Editing a nanobody against a bacterial thiamine-binding protein domain

The target is a thiamine-binding protein domain-containing protein from candidate phyla bacteria.

Target sequence: MSFMTLVSMTPLEEGESVSQHVAKVVDVVDQSGLPYVITPMGTIIESKTWDEVMTVLKQGFMKMKEECSRISISIKIDYREGKNSRMKAKIESLEQKLGKELHKID

Starting nanobody: QVQLQESGGGLVQAGGSLRLSCAVSGITFSSYSYYWYRQAPGKQRELVAIISRNGLTVYADSAKGRFTISRDNTKNTVYLQMDNLKPEDTAVYYCNAKYNFEDYWGQGTQVTVSS

Co-folded model of the target and the binder:
Amino acid sequence: MSFMTLVSMTPLEEGESVSQHVAKVVDVVDQSGLPYVITPMGTIIESKTWDEVMTVLKQGFMKMKEECSRISISIKIDYREGKNSRMKAKIESLEQKLGKELHKID
Amino acid sequence: QVQLQESGGGLVQAGGSLRLSCAVSGITFSSYSYYWYRQAPGKQRELVAIISRNGLTVYADSAKGRFTISRDNTKNTVYLQMDNLKPEDTAVYYCNAKYNFEDYWGQGTQVTVSS
């Protein structure tokens, strides 16, 4: 079983403080030990349970709330029964179907 | 060989306290985040608490204010201090180590809270 979660958590405030607050949330995700990847459109997190990822996201929110009064959160979840390590497997499946290596961020 | 061994479970009266221990070997203890889970009979396994690699703690709502997770890097041990125990806390408690795609589990320790 796995949950693949795309999250974007952004303060709705002006200026350079946006990136500093986002970085604190990314650090919460990194410290959780869950597999994740950073993309320009958000952070993709893989978890085996709903509670794992939602607890981590709640902590990220609580951290941002310490300094921000308005926060936008986008969450998209792809659940698949019986699969693990889906982020890497999805890329490998596409490469196998196309018969070539695709461009990826290292 | 990675091993997570839980101990400290047992029978306790409601309102009492227990301290669970999880002794870890076969990995670099400080590099992992540690999770406590529990599973009551006929229920799905549920998260109780997380302690990150740098010591930051996160709790499920059911555990807040009553349970404390901690880690001792010199003893390679994770703890769960459980206070004000209730019959609904009766479950097998599992220790879990996570780092990226590495995911290691203990065999669990039984906690039984009598009314």
């Amino acid at each position: 079983m796995s949950f693949m979660t795309l999250v974007s958590m952004t303060p709705l405030e002006e200026g350079e403080s946006v990136s500093q607050h986002v970085a604190k949330v990314v650090d919460v995700v990194d410290q959780s030990g869950l597999p994740y990847v950073i993309t320009p459109m958000g952070t993709i997190i893989e978890s085996k349970t709903w509670d794992e990822v939602m607890t981590v996201l709640k902590q990220g929110f609580m951290k941002m709330k310490e300094e921000c009064s308005r926060i936008s959160i986008s969450i998209k979840i792809d659940y698949r029964e019986g699969k693990n390590s889906r982020m890497k497997a999805k890329i490998e499946s596409l490469e196998q179907k196309l018969g070539k290596e695709l461009h990826k961020i290292d | 060989q990675v091993q997570l061994q839980e101990s400290g479970g047992g029978l306790v009266q409601a309102g009492g306290s227990l301290r669970l221990s999880c002794a870890v070997s076969g990995i670099t203890f400080s590099s992992y985040s540690y999770y406590w889970y529990r599973q009551a009979p006929g229920k799905q396994r549920e998260l109780v608490a997380i302690i990150s690699r740098n010591g930051l703690t996160v709790y499920a709502d059911s555990a807040k204010g009553r349970f404390t997770i901690s880690r001792d890097n010199t003893k390679n041990t994770v703890y769960l201090q459980m206070d004000n125990l209730k019959p609904e806390d009766t479950a097998v408690y599992y220790c879990n180590a996570k780092y990226n795609f590495e995911d290691y589990w203990g065999q669990g320790t039984q906690v039984t809270v009598s009314s």

The site centers on target D30 to P35, where a helix ends in a loop, and on a second helix bearing E52, T55 and Q59. Numbering is sequential along each chain, without an antibody scheme. Edited residues always belong to the binder, and the partners they contact belong to the target. All structures and binding effects here are computed, not measured. Each candidate is made from, and compared with, the best design so far.

1. Problem: Binder S52, in CDR2, rests against target Q31. What does S52F do? Solution: Predicted affinity rises sharply, and the edit is kept. The phenylalanine reaches target V28, Q31 and S32, and binder R53 gains a backbone hydrogen bond to Q31. The ring probably covers surface that serine is too small to reach.

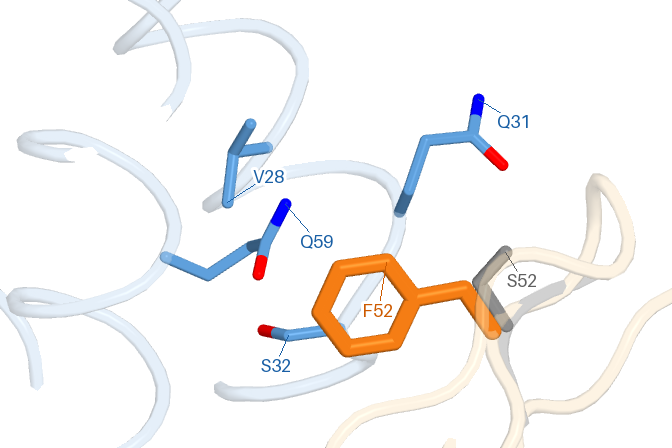
S52F with target V28, Q31, S32 and Q59, showing the old side chain in gray, the new in orange and target residues in blue. The close-ups each come from a single predicted structure, whose polar contacts are dashed; the text follows the consensus of the predictions, so the two can differ.

2. Problem: Binder V58 in CDR2 lies against target T55 and Q59, while N100 in CDR3 bonds backbone to backbone with target G33. How does V58N+N100M fare? Solution: It scores far below the best design so far. Those contacts persist and methionine adds target P35 and Y36, although binder L47 loses target T55. The contacts do not readily explain so large a drop.

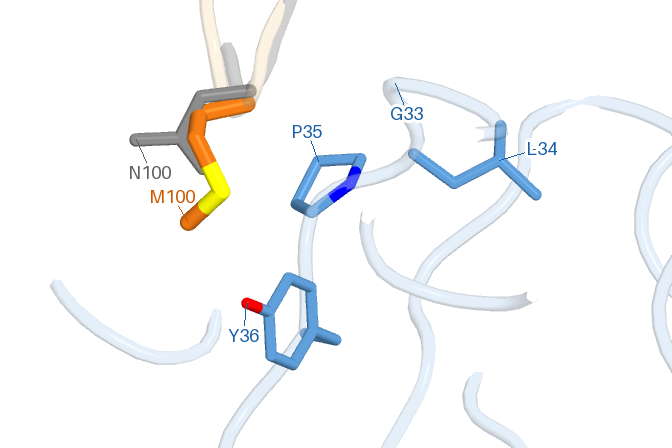
N100M beside target G33, L34, P35 and Y36.

3. Problem: Binder N54 in CDR2 touches target Q31 and hydrogen-bonds to it through its backbone; N100 bonds to target G33. What follows from N54L+N100Y? Solution: Computed binding goes down. Tyrosine keeps the G33 bond and adds hydrogen bonds to target D30 and Y36, but leucine lacks the Q31 bond and binder R53 fits less closely against D30. These losses may outweigh the additions.

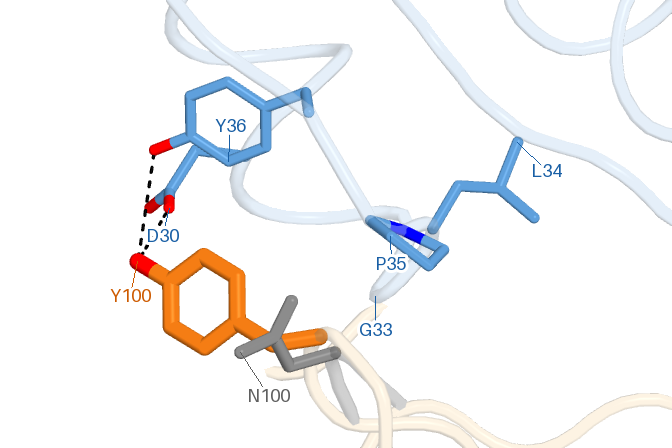
N100Y near target D30, G33, P35 and Y36.

4. Problem: Binder V58 contacts target T55 and Q59. What is the effect of V58T? Solution: Predicted affinity is essentially unchanged, and valine stays. Threonine, which has a similar branched shape, holds T55 but not Q59, suggesting that this Q59 contact contributes little.

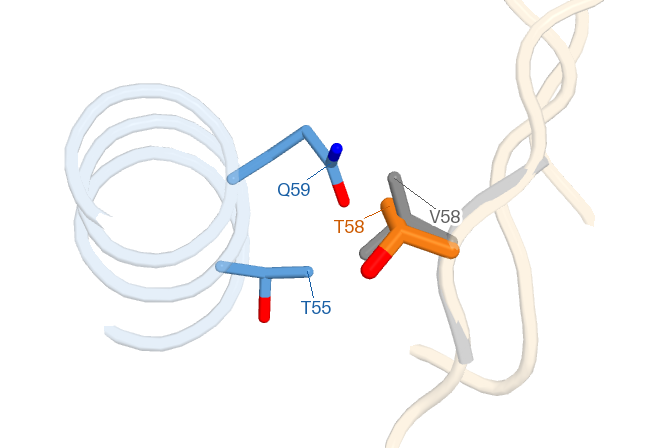
V58T with target T55 and Q59.

5. Problem: Binder Y35 in CDR1 hydrogen-bonds to the backbone of target S32. R53 in CDR2 forms a salt bridge with target D30 and bonds to the D30 and Q31 backbones. How does Y35F+R53Y compare? Solution: It is greatly inferior by the score. Phenylalanine has no hydroxyl for S32 and only grazes the target. Y53 bonds to D30 and Q31 but cannot form a salt bridge. Either loss could be responsible.

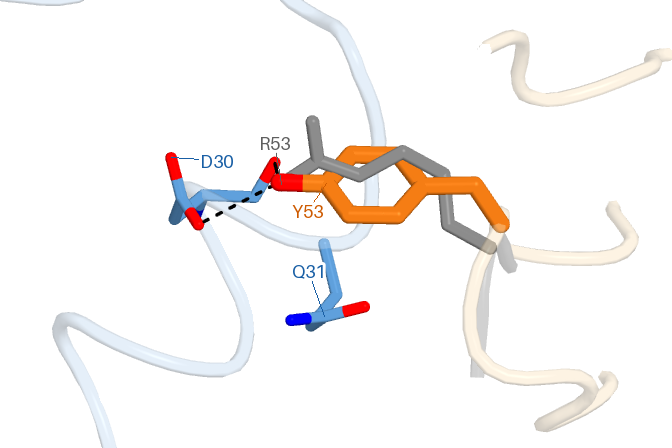
R53Y beside target D30 and Q31.

6. Problem: Binder S33 in CDR1 touches target S32 and hydrogen-bonds to the Q31 and S32 backbones; Y99 in CDR3 merely brushes target G33. What does S33A+Y99E do? Solution: The pair is computed to be favorable and is carried forward. Alanine still touches S32 without the hydrogen bonds, and glutamate remains peripheral. The contacts offer no explanation, and neither edit can be credited separately.

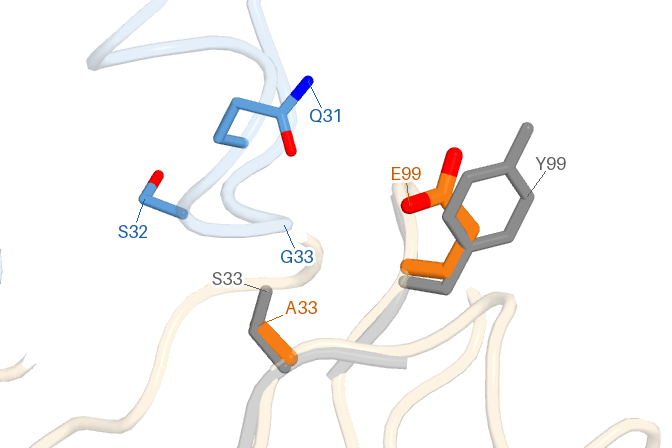
S33A+Y99E near target Q31, S32 and G33.

7. Problem: Binder N54 touches and bonds to target Q31, and K98 in CDR3 lies along target G33 and L34. How does N54S+K98S fare? Solution: Predicted affinity falls steeply. S54 keeps the backbone bond and S98 bonds to the G33 backbone, but both give up their packing. Serine is probably too short at one or both positions.

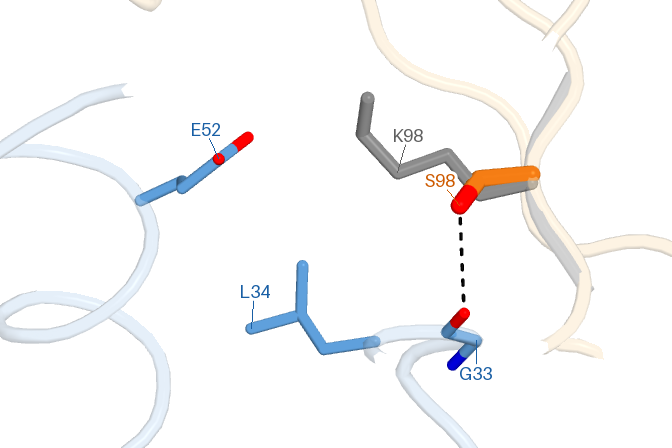
K98S with target G33, L34 and E52.

8. Problem: Binder A33 sits against target S32, whose backbone bonds to binder Y35. What happens with A33H+Y35H? Solution: The candidate scores far below the best design so far. No reliable binding geometry emerges, so new contacts cannot be described. Crowding at position 33 or loss of tyrosine's reach is possible, but both are conjecture.

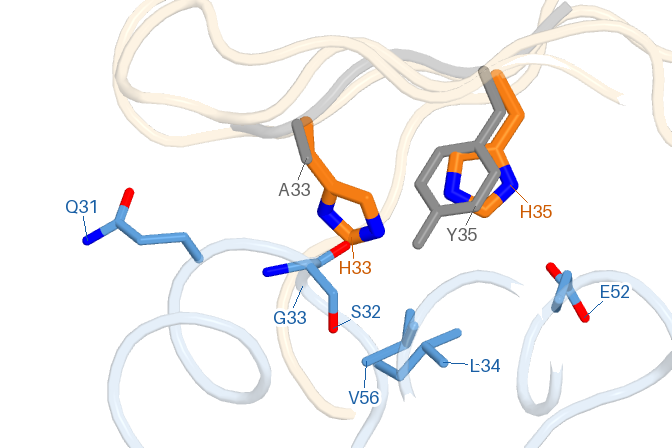
A33H+Y35H near target Q31, S32, L34 and E52.

9. Problem: Binder Y35 bonds to target S32, and D103 in CDR3 forms a salt bridge with target K48. What does Y35V+D103S do? Solution: Computed binding goes down substantially. Neither new residue holds a consistent contact, binder A33 leaves target S32, and framework L47 leaves target D51 and T55. Removing both polar anchors may loosen the wider interface.

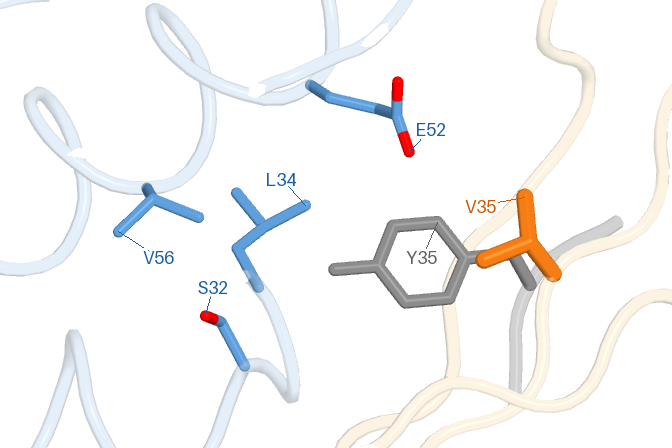
Y35V with target S32, L34, E52 and V56.

10. Problem: Binder R53 packs against target D30 and Q31, bonds to both backbones and pairs with the D30 charge. How does R53K compare? Solution: The two score about level, so arginine stays. Lysine loses the packing on D30 but preserves the salt bridge and both hydrogen bonds, suggesting that either long, positive side chain serves.

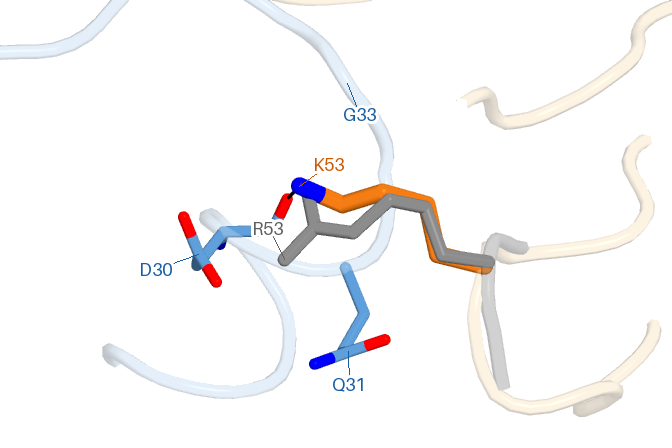
R53K beside target D30, Q31 and G33.

11. Problem: Binder Y35 bonds to target S32, and N54 touches and bonds to target Q31. What follows from Y35F+N54R? Solution: The pair is computed to be strongly unfavorable. Arginine gains a salt bridge to target D27 and still touches Q31, but the S32 and Q31 hydrogen bonds disappear. Both candidates containing Y35F drop heavily, which suggests that the hydroxyl matters, though neither isolates it.

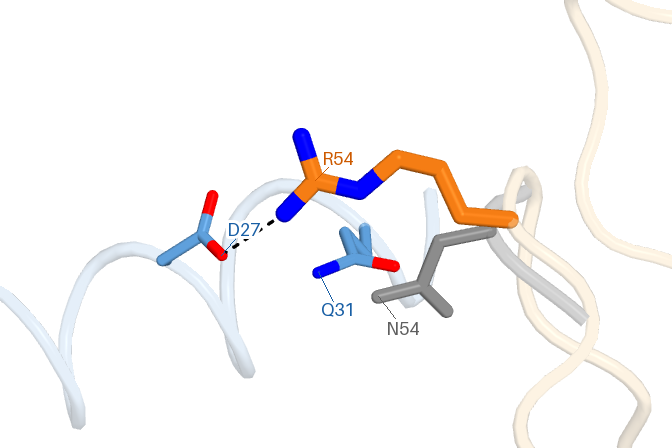
N54R with target D27 and Q31.

12. Problem: Binder L56 in CDR2 touches target Q59, while F101 in CDR3 rests on target P35, S85 and M87. What does L56D+F101Y do? Solution: Predicted affinity rises, and both edits are kept. Aspartate forms a salt bridge with target K63. Tyrosine keeps P35 and trades S85 and M87 for packing and a hydrogen bond with target E46. Binder F52 also reaches target Q59, binder Y59 bonds through its backbone to target K58, and binder K64 no longer sits near that like charge. Better polar matching probably helps, though each edit's share is unknown.

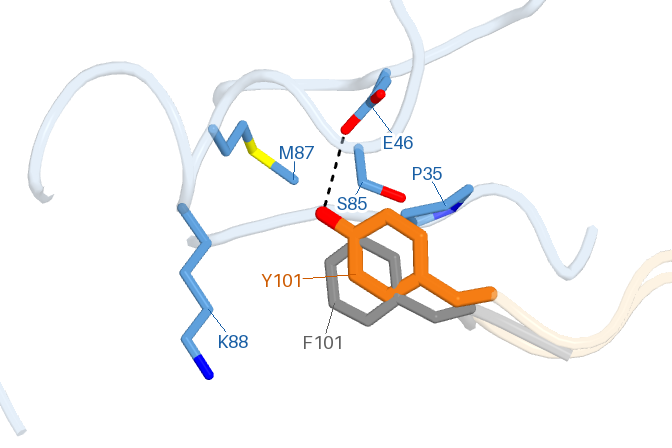
F101Y among target P35, E46, S85 and M87.

13. Problem: Binder I50 in CDR2 contacts target T55. K98 lies along target G33 and L34 and, in this design, forms a salt bridge with target E52. How does I50L+K98F fare? Solution: It is inferior by the score. Leucine leaves T55 and only skims target V56. Phenylalanine adds target M1 and P35 but loses the salt bridge, and the bond from binder Y59 to target K58 disappears. The extra packing apparently fails to compensate.

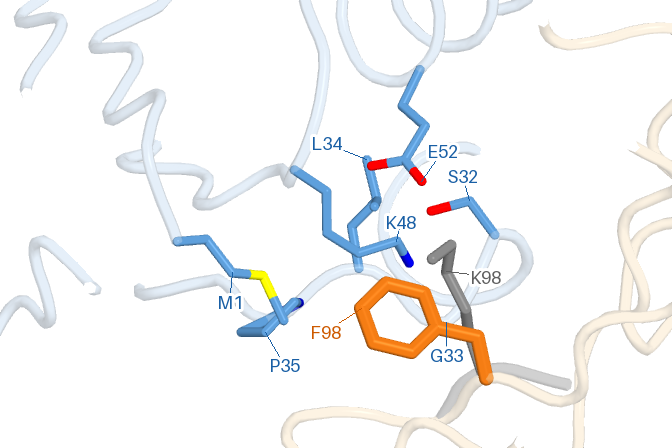
K98F near target M1, G33, L34, P35 and E52.

14. Problem: Binder R53 and D56 form salt bridges with target D30 and K63, respectively. What is the effect of R53Q+D56N? Solution: Computed binding goes down. Glutamine keeps Q31 but loses D30, and asparagine scarcely reaches K63. Binder Y59 loses its bond to target K58, and binder K64 again approaches that lysine. Neutral amides probably cannot replace the charge pairing.

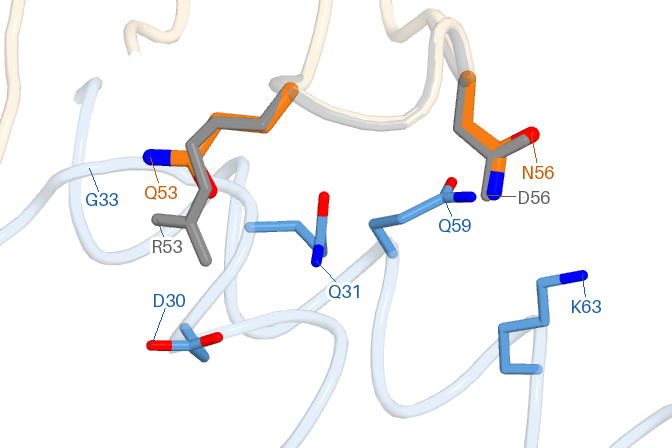
R53Q+D56N with target D30, Q31 and K63.

15. Problem: Binder F52 covers target V28, Q31, S32 and Q59, while R53 engages target D30 and Q31. How does F52A+R53Q compare? Solution: It scores below the best design so far. Both new residues contact only Q31, and the bond to target K58 is again lost. This fits the earlier benefit of phenylalanine, although the missing D30 salt bridge may also contribute.

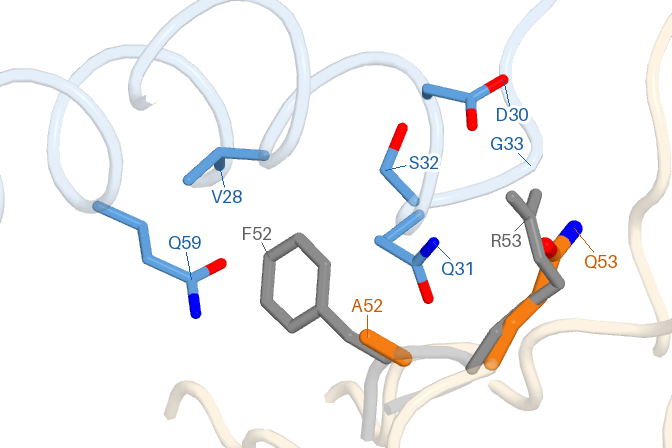
F52A+R53Q near target V28, D30, Q31, S32 and Q59.

16. Problem: Binder N100 bonds backbone to backbone with target G33. What does N100G do? Solution: Predicted affinity holds about steady, and asparagine stays. Glycine makes the same bond, suggesting that this position contributes mainly through its backbone.

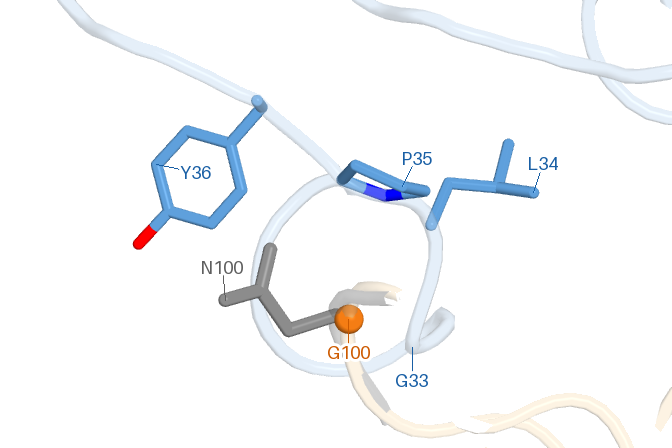
N100G beside target G33, L34, P35 and Y36.

The best design overall is candidate 12, carrying S33A+S52F+L56D+Y99E+F101Y. It scores far above the start, with a confidently predicted interface.

Final nanobody: QVQLQESGGGLVQAGGSLRLSCAVSGITFSSYAYYWYRQAPGKQRELVAIIFRNGDTVYADSAKGRFTISRDNTKNTVYLQMDNLKPEDTAVYYCNAKENYEDYWGQGTQVTVSS

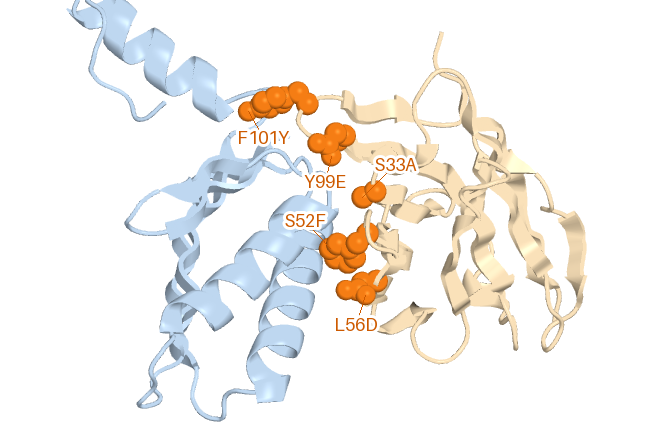
The final complex, with the target in pale blue, the binder in pale orange and side chains that differ from the start as orange spheres.

The predictions favor a binder that grips target D30 to P35 through packing and backbone hydrogen bonds. The clearest preference is phenylalanine at binder position 52, covering target V28, Q31 and S32. Position 53 suits arginine or lysine opposite target D30, position 58 accepts valine or threonine, and position 100 needs little beyond its backbone.

Paired edits give less certain support to binder Y35 bonding to target S32, N54 against target Q31, I50 against target T55 and Y101 bonding to target E46. They also favor complementary charges: binder D56, K98 and D103 opposite target K63, E52 and K48, respectively. Alanine at binder position 33 and glutamate at 99 are supported only together. The predictions advise against replacing Y35, shrinking F52, neutralizing the salt bridges or sacrificing established anchors for extra contacts.